The target is a phage tail protein, possibly a single domain of it: MAQSTILAAGVTAATSTDIDINNSQTVNVGIFGADGARLPRNVSFLIVMDTPDAPIPIAQIGLMSPVINLSGPGTFRVIRPAYTGAAFGVFLDGHG

The starting nanobody, numbered sequentially along its chain, was: QVQLVESGGGSVQAGGSLRLSCAASGNISSFNAVGWFRQAPGKEREGVAALIVFGGKTYYADSVKGRFTVSLDNAKNTVYLQMNSLKPEDTALYYCAARSSVLVSPRLRPSRYDYWGQGTQVTVSA

Predicted complex (target, then binder):
């Protein structure tokens, strides 16, 4: 499956579209930006998972960990903080 | 190969109720999402209701919230759409659809769904 953009590149605080993953499915979730650009070391995008109560953070992506493997089951989304620097977005790869 | 077959359509007066059924040939619990879509003559296909198989959370178009209920019976391998308080505007060909892989929102967008039934007609008279 091809890569999908779930959060457009930017520097403003934003939340990605939801990602619904069923049992035994996995995807890669990562940041992308212009060639040669680097996310500042102190900036991380937070990955949250829905619970019966409030969503909880389960992982982060950034300069040191630009892509992670995300396994279901669950509903997830990525939260970008506001920051200054090169614009970065979030992609999703490995549909099923 | 998965096949989806809708049934339960028909004619009803405004204010009435119908229950649509969607029988699947494959194991429906292995899908990420199942949904109901509709298309009136001369209009584009639109999402009506979706159910995320893990956890059972449901999503509805604003035009049907409070009136329609989507549900899944794993034992019968069947998805239902209970339609109450029907209006003439609900007249359309109704399709069952399923998503086999990871679902990225919007959950009611037809292009997100891989498998489709052939549809069942619902006609609501004033």
């Amino acid at each position: 499956m091809a890569q999908s953009t779930i959060l457009a590149a930017g520097v403003t605080a934003a939340t990605s579209t939801d990602i619904d993953i069923n049992n035994s499915q996995t995807v890669n979730v990562g940041i992308f930006g212009a060639d040669g650009a680097r996310l500042p070391r102190n900036v991380s995008f937070l990955i949250v998972m829905d619970t019966p109560d409030a969503p909880i953070p389960i992982a982060q992506i950034g300069l040191m960990s630009p892509v992670i493997n995300l396994s279901g089951p669950g509903t997830f989304r990525v939260i970008r903080p506001a920051y200054t620097g090169a614009a970065f977005g979030v992609f999703l790869d490995g549909h099923g | 190969q998965v096949q989806l077959v809708e049934s339960g359509g028909g004619s009803v007066q405004a204010g009435g109720s119908l229950r649509l059924s969607c029988a699947a040939s494959g194991n429906i619990s292995s899908f990420n999402a199942v949904g109901w879509f509709r298309q009136a003559p001369g209009k584009e296909r639109e999402g009506v209701a979706a159910l995320i198989v893990f956890g059972g959370k449901t999503y509805y178009a604003d035009s049907v919230k409070g009136r329609f209920t989507v549900s899944l019976d794993n034992a019968k391998n069947t998805v239902y759409l209970q339609m109450n308080s029907l209006k003439p505007e609900d007249t359309a060909l109704y399709y069952c659809a399923a998503r086999s892989s990871v679902l990225v929102s919007p959950r009611l967008r037809p292009s997100r769904y891989d498998y489709w039934g052939q549809g069942t007609q619902v006609t609501v008279s004033a």

All structures here were computed rather than measured, and each outcome reflects how a prediction model scored the interface.

The first trial changed the binder's N to Q at position 32, in CDR1, and was inferior by the score. N32 had rested against target D20, hydrogen bonding to its backbone and to target Q25. The model could not place the variant reliably, perhaps because the longer amide did not fit.

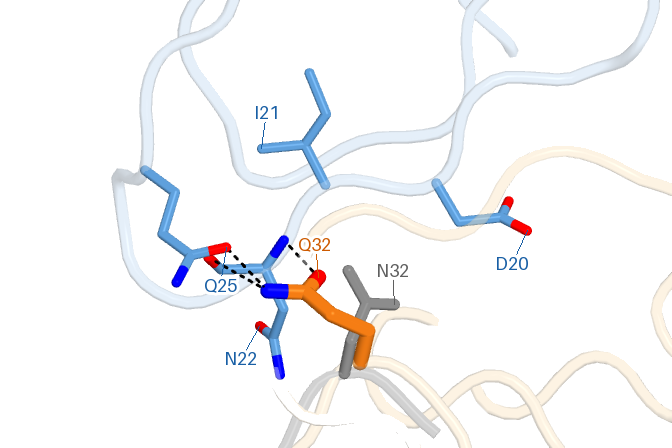
N to Q at position 32 beside target D20, I21, N22 and Q25, with the old side chain gray, the new one orange and the target blue. The close-ups each come from a single predicted structure, whose polar contacts are dashed; the text counts only contacts that most of the models share.

N to V at position 32 gave a large predicted gain. Valine gave up both hydrogen bonds and packed against target D20 and N22. Binder V104 also reached target L92, while binder V102 lost target I21. A compact, branched shape apparently mattered more here than polar bonding. This design became the parent.

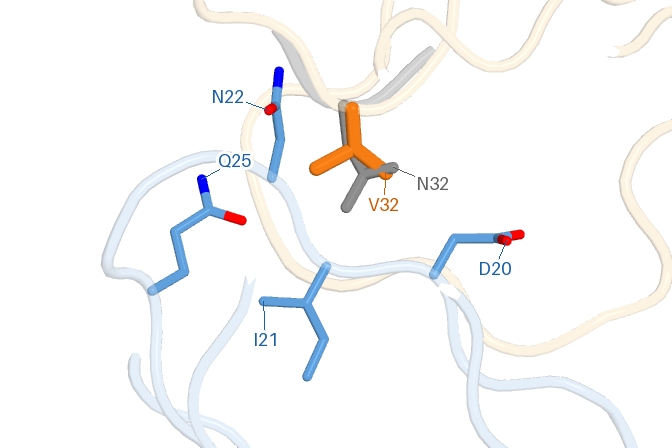
N to V at position 32, with target D20, I21, N22 and Q25.

With L to A at position 103, in CDR3, the design was far less likely to bind, by the model. L103 had paired backbone to backbone with D20 on a target strand. Alanine could in principle do the same, yet no reliable pose emerged, so leucine may have helped hold the loop in shape.

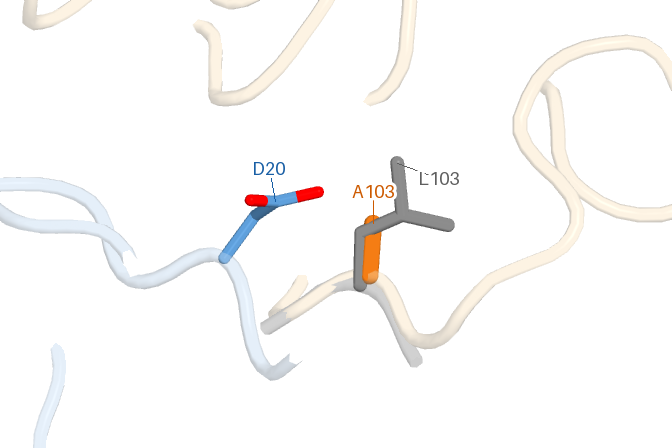
L to A at position 103, with target D20.

S to F at position 29, in CDR1, was predicted to impair binding. The parent's S29 backbone had hydrogen bonded to target N22, whereas F29 only grazed N22 and N23. Binder S30 took up a bond to N22 and other contacts shifted, but the ring found little to bury itself against.

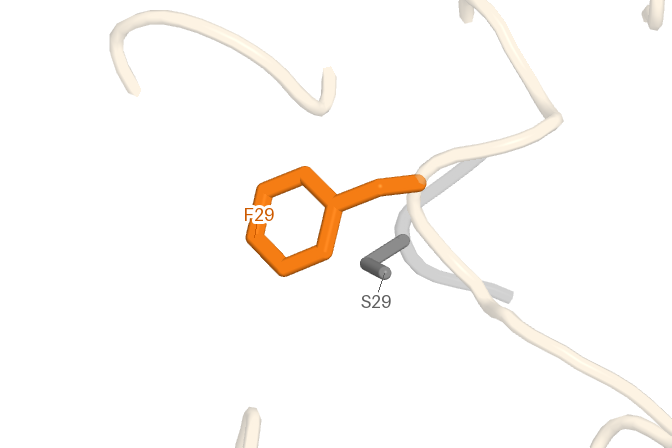
S to F at position 29, with no target residue near enough to draw.

A large predicted loss followed F to L at position 54, in CDR2. F54 had lain against target P73 and G74, and leucine kept only P73, although binder S30 gained a bond to target N22. A flat ring probably covered this proline and glycine surface better than a branched chain.

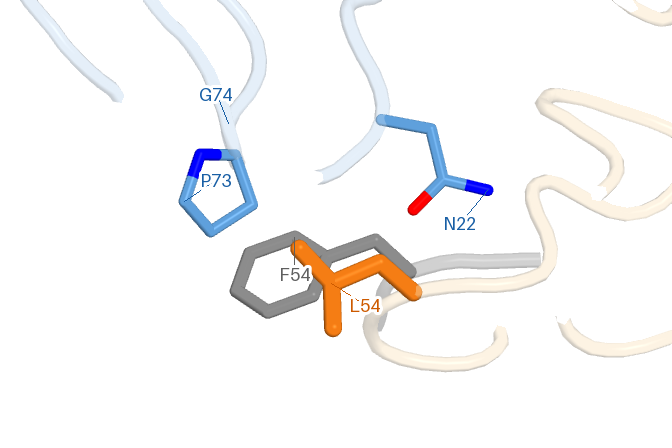
F to L at position 54, with target N22, P73 and G74.

L to I at position 103 was inferior to the parent by the score. Isoleucine kept the backbone pairing with target D20 and added packing there, while binder V104 moved from target I6 to I19. Branching so close to the backbone may have nudged the loop out of its preferred seat.

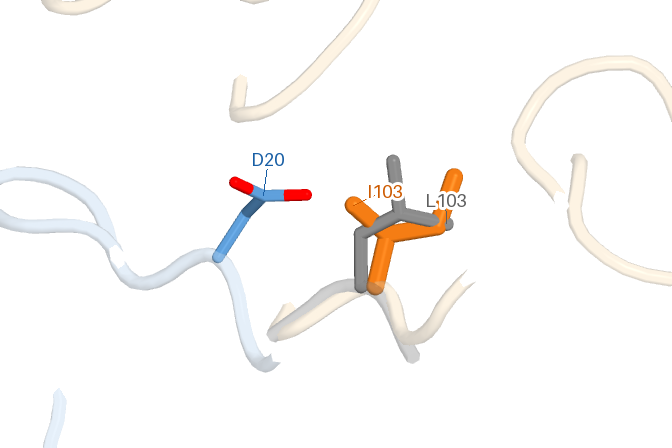
L to I at position 103, with target D20.

Changing I to N at position 52, in CDR2, made binding less likely, by the model. Packing against target D20 gave way to hydrogen bonds with D20 and T75. Binder V32 and V102 picked up target I21, and V104 lost target L92. The new bonds presumably did not repay the loss of nonpolar cover.

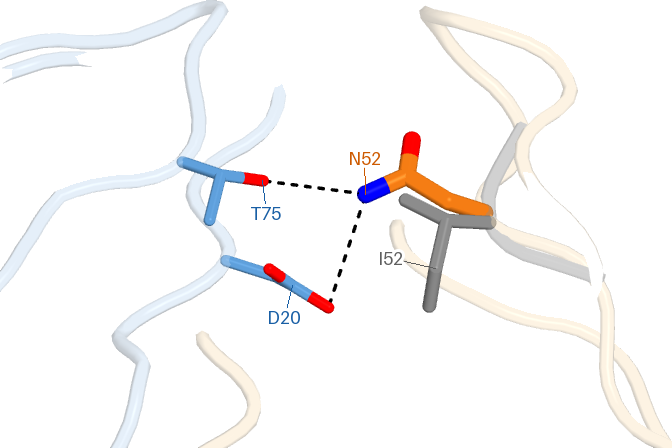
I to N at position 52, with target D20 and T75.

R to Y at position 107, in CDR3, was predicted to impair binding severely. R107 had packed on target D18 and formed salt bridges with both D18 and D20. The variant had no dependable pose, plausibly because a neutral ring could not balance those two acids.

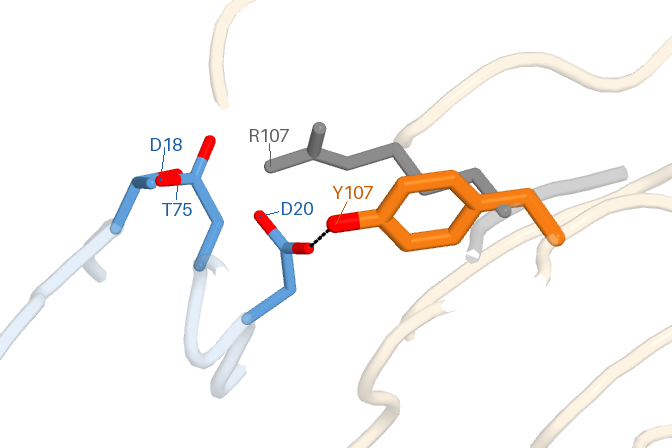
R to Y at position 107, with target D18, D20 and T75.

F to H at position 54 left the score about level. Histidine covered target P73 and G74 just as phenylalanine had, suggesting that ring shape counted for more than hydrophobicity. The parent kept F54.

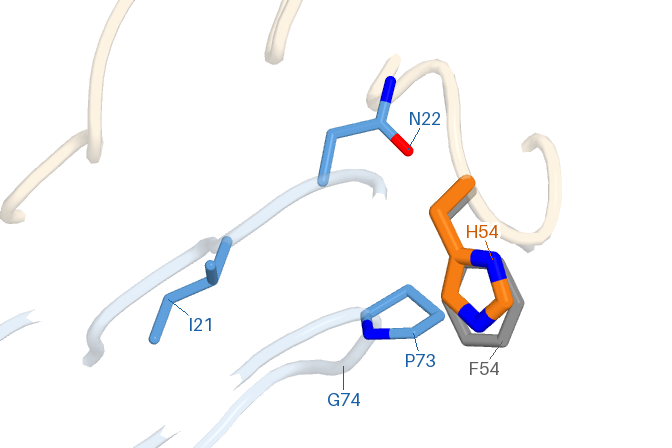
F to H at position 54, with target I21, N22, P73 and G74.

V to Y at position 32 brought a large predicted loss. Valine had fitted against target D20 and N22, but the tyrosine variant could not be docked with confidence. The ring was probably too big for the space.

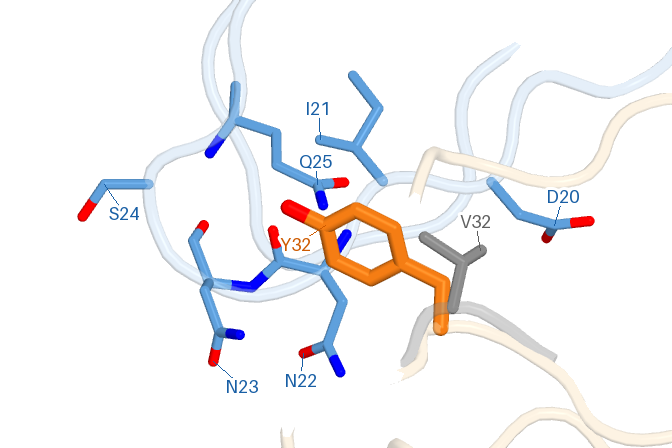
V to Y at position 32, laid onto the parent's pose, with target D20 through Q25.

V to F at position 32 was far inferior by the score. Again no trustworthy pose replaced valine's packing on target D20 and N22. Dropping the hydroxyl had not helped, and alongside glutamine and tyrosine this pointed to a size limit.

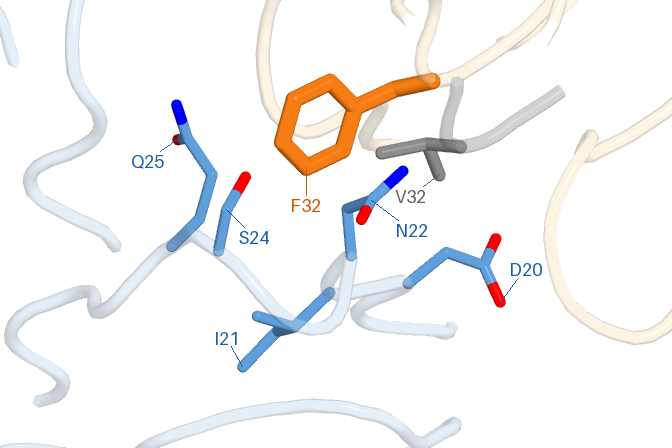
V to F at position 32, with target D20, I21, N22 and Q25.

R to K at position 107 left the design much less likely to bind, by the model. Lysine kept the salt bridge to target D20 but held D18 only through its backbone. Binder K57 picked up a salt bridge to D18, while binder S105 lost its backbone pairing with that residue. Charge alone seemed insufficient, with arginine's broad guanidinium better able to span both acids.

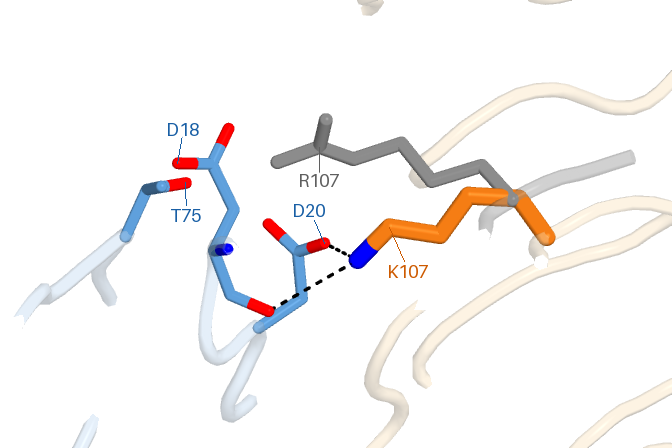
R to K at position 107, with target D18, D20 and T75.

For S to Y at position 105, in CDR3, the predicted loss was large. Tyrosine preserved serine's backbone pairing with target D18 and added packing on T17, while binder V32 lost target N22. These modest changes did not explain so steep a drop.

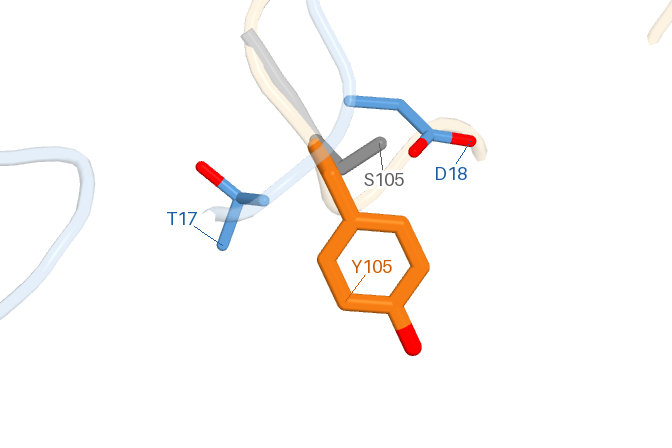
S to Y at position 105, with target T17 and D18.

V to P at position 102, in CDR3, was predicted to improve binding. The parent's valine had packed only on target V27, whereas proline nestled against I21, Q25, V27 and H95. Binder V32 lost target N22, and V104 lost target L92. Proline likely filled this partly hydrophobic site better and may have stiffened the loop just before its backbone pairing. This became the new parent.

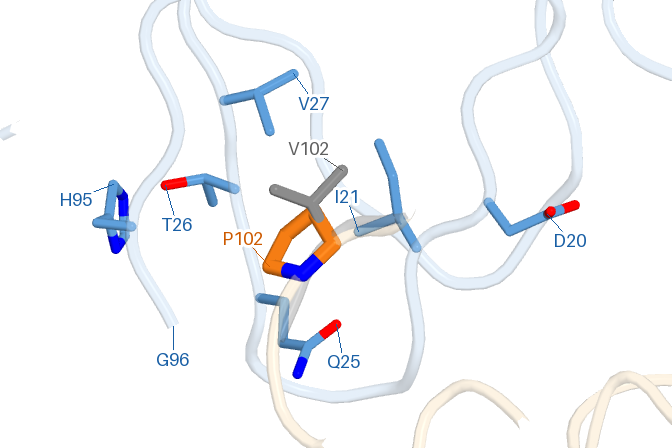
V to P at position 102, with target I21, Q25, V27 and H95.

S to K at position 101, in CDR3, made no appreciable difference to the score. Serine had only brushed target Q25 and G96, and lysine packed on H95. That contact appeared to add little, and S101 stayed.

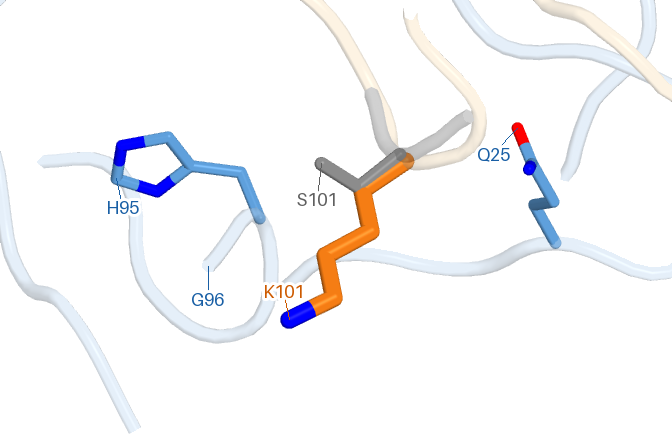
S to K at position 101, with target Q25, H95 and G96.

G to N at position 55, in CDR2, was superior by the score. Glycine had made no persistent target contact, and asparagine merely skimmed target T75, too little to explain the result. An effect on the turn beside binder F54 was possible. The mutation was kept.

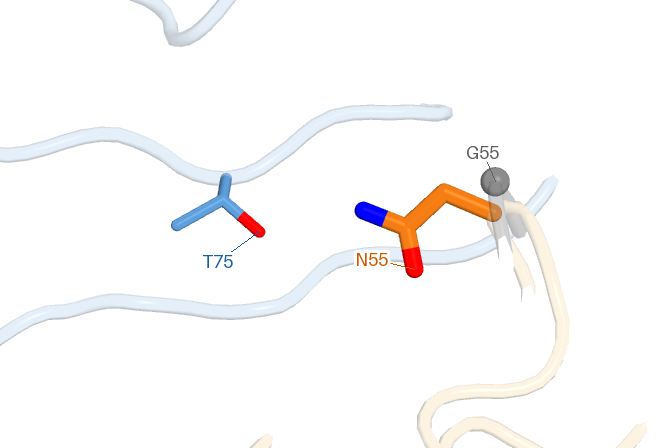
G to N at position 55, with target T75.

The best design overall carried V32, N55 and P102. It had a confidently modelled interface and was far superior to the start by the score: QVQLVESGGGSVQAGGSLRLSCAASGNISSFVAVGWFRQAPGKEREGVAALIVFNGKTYYADSVKGRFTVSLDNAKNTVYLQMNSLKPEDTALYYCAARSSPLVSPRLRPSRYDYWGQGTQVTVSA

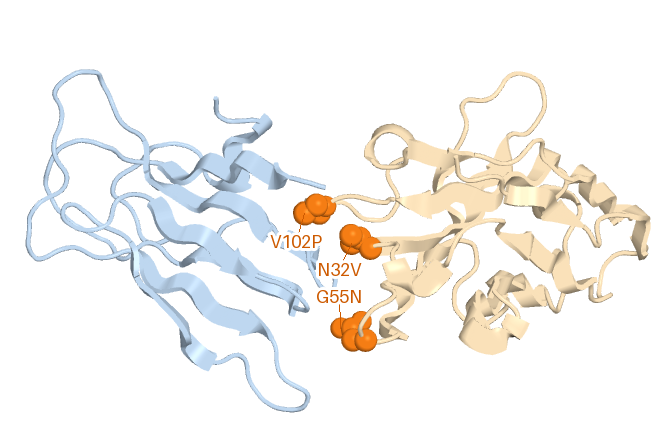
The final complex, with the target pale blue, the binder pale orange and the mutated side chains as orange spheres.

Taken together, the predictions favored a binder built around the target's stretch from D18 to N22. In CDR3, L103 and S105 paired their backbones with target D20 and D18, and arginine at 107 bridged both acids. Proline was preferred at 102, against target I21, Q25, V27 and H95, with binder V104 resting on target I6. Backbone bonds from binder S29 and F31 to target N22, and from S100 to target Q25, completed the hold.

Around these anchors, the model preferred a small nonpolar residue at binder position 32 and a nonpolar one at 52, both against target D20. It favored a flat ring at 54 over target P73 and G74, and asparagine over glycine at 55, while 101 accepted serine or lysine. It disfavored long or aromatic side chains at 32, bulky rings at 29 and 105, asparagine at 52, leucine at 54, and either tested replacement for L103 or R107. Extra contacts alone were no guarantee of a predicted gain.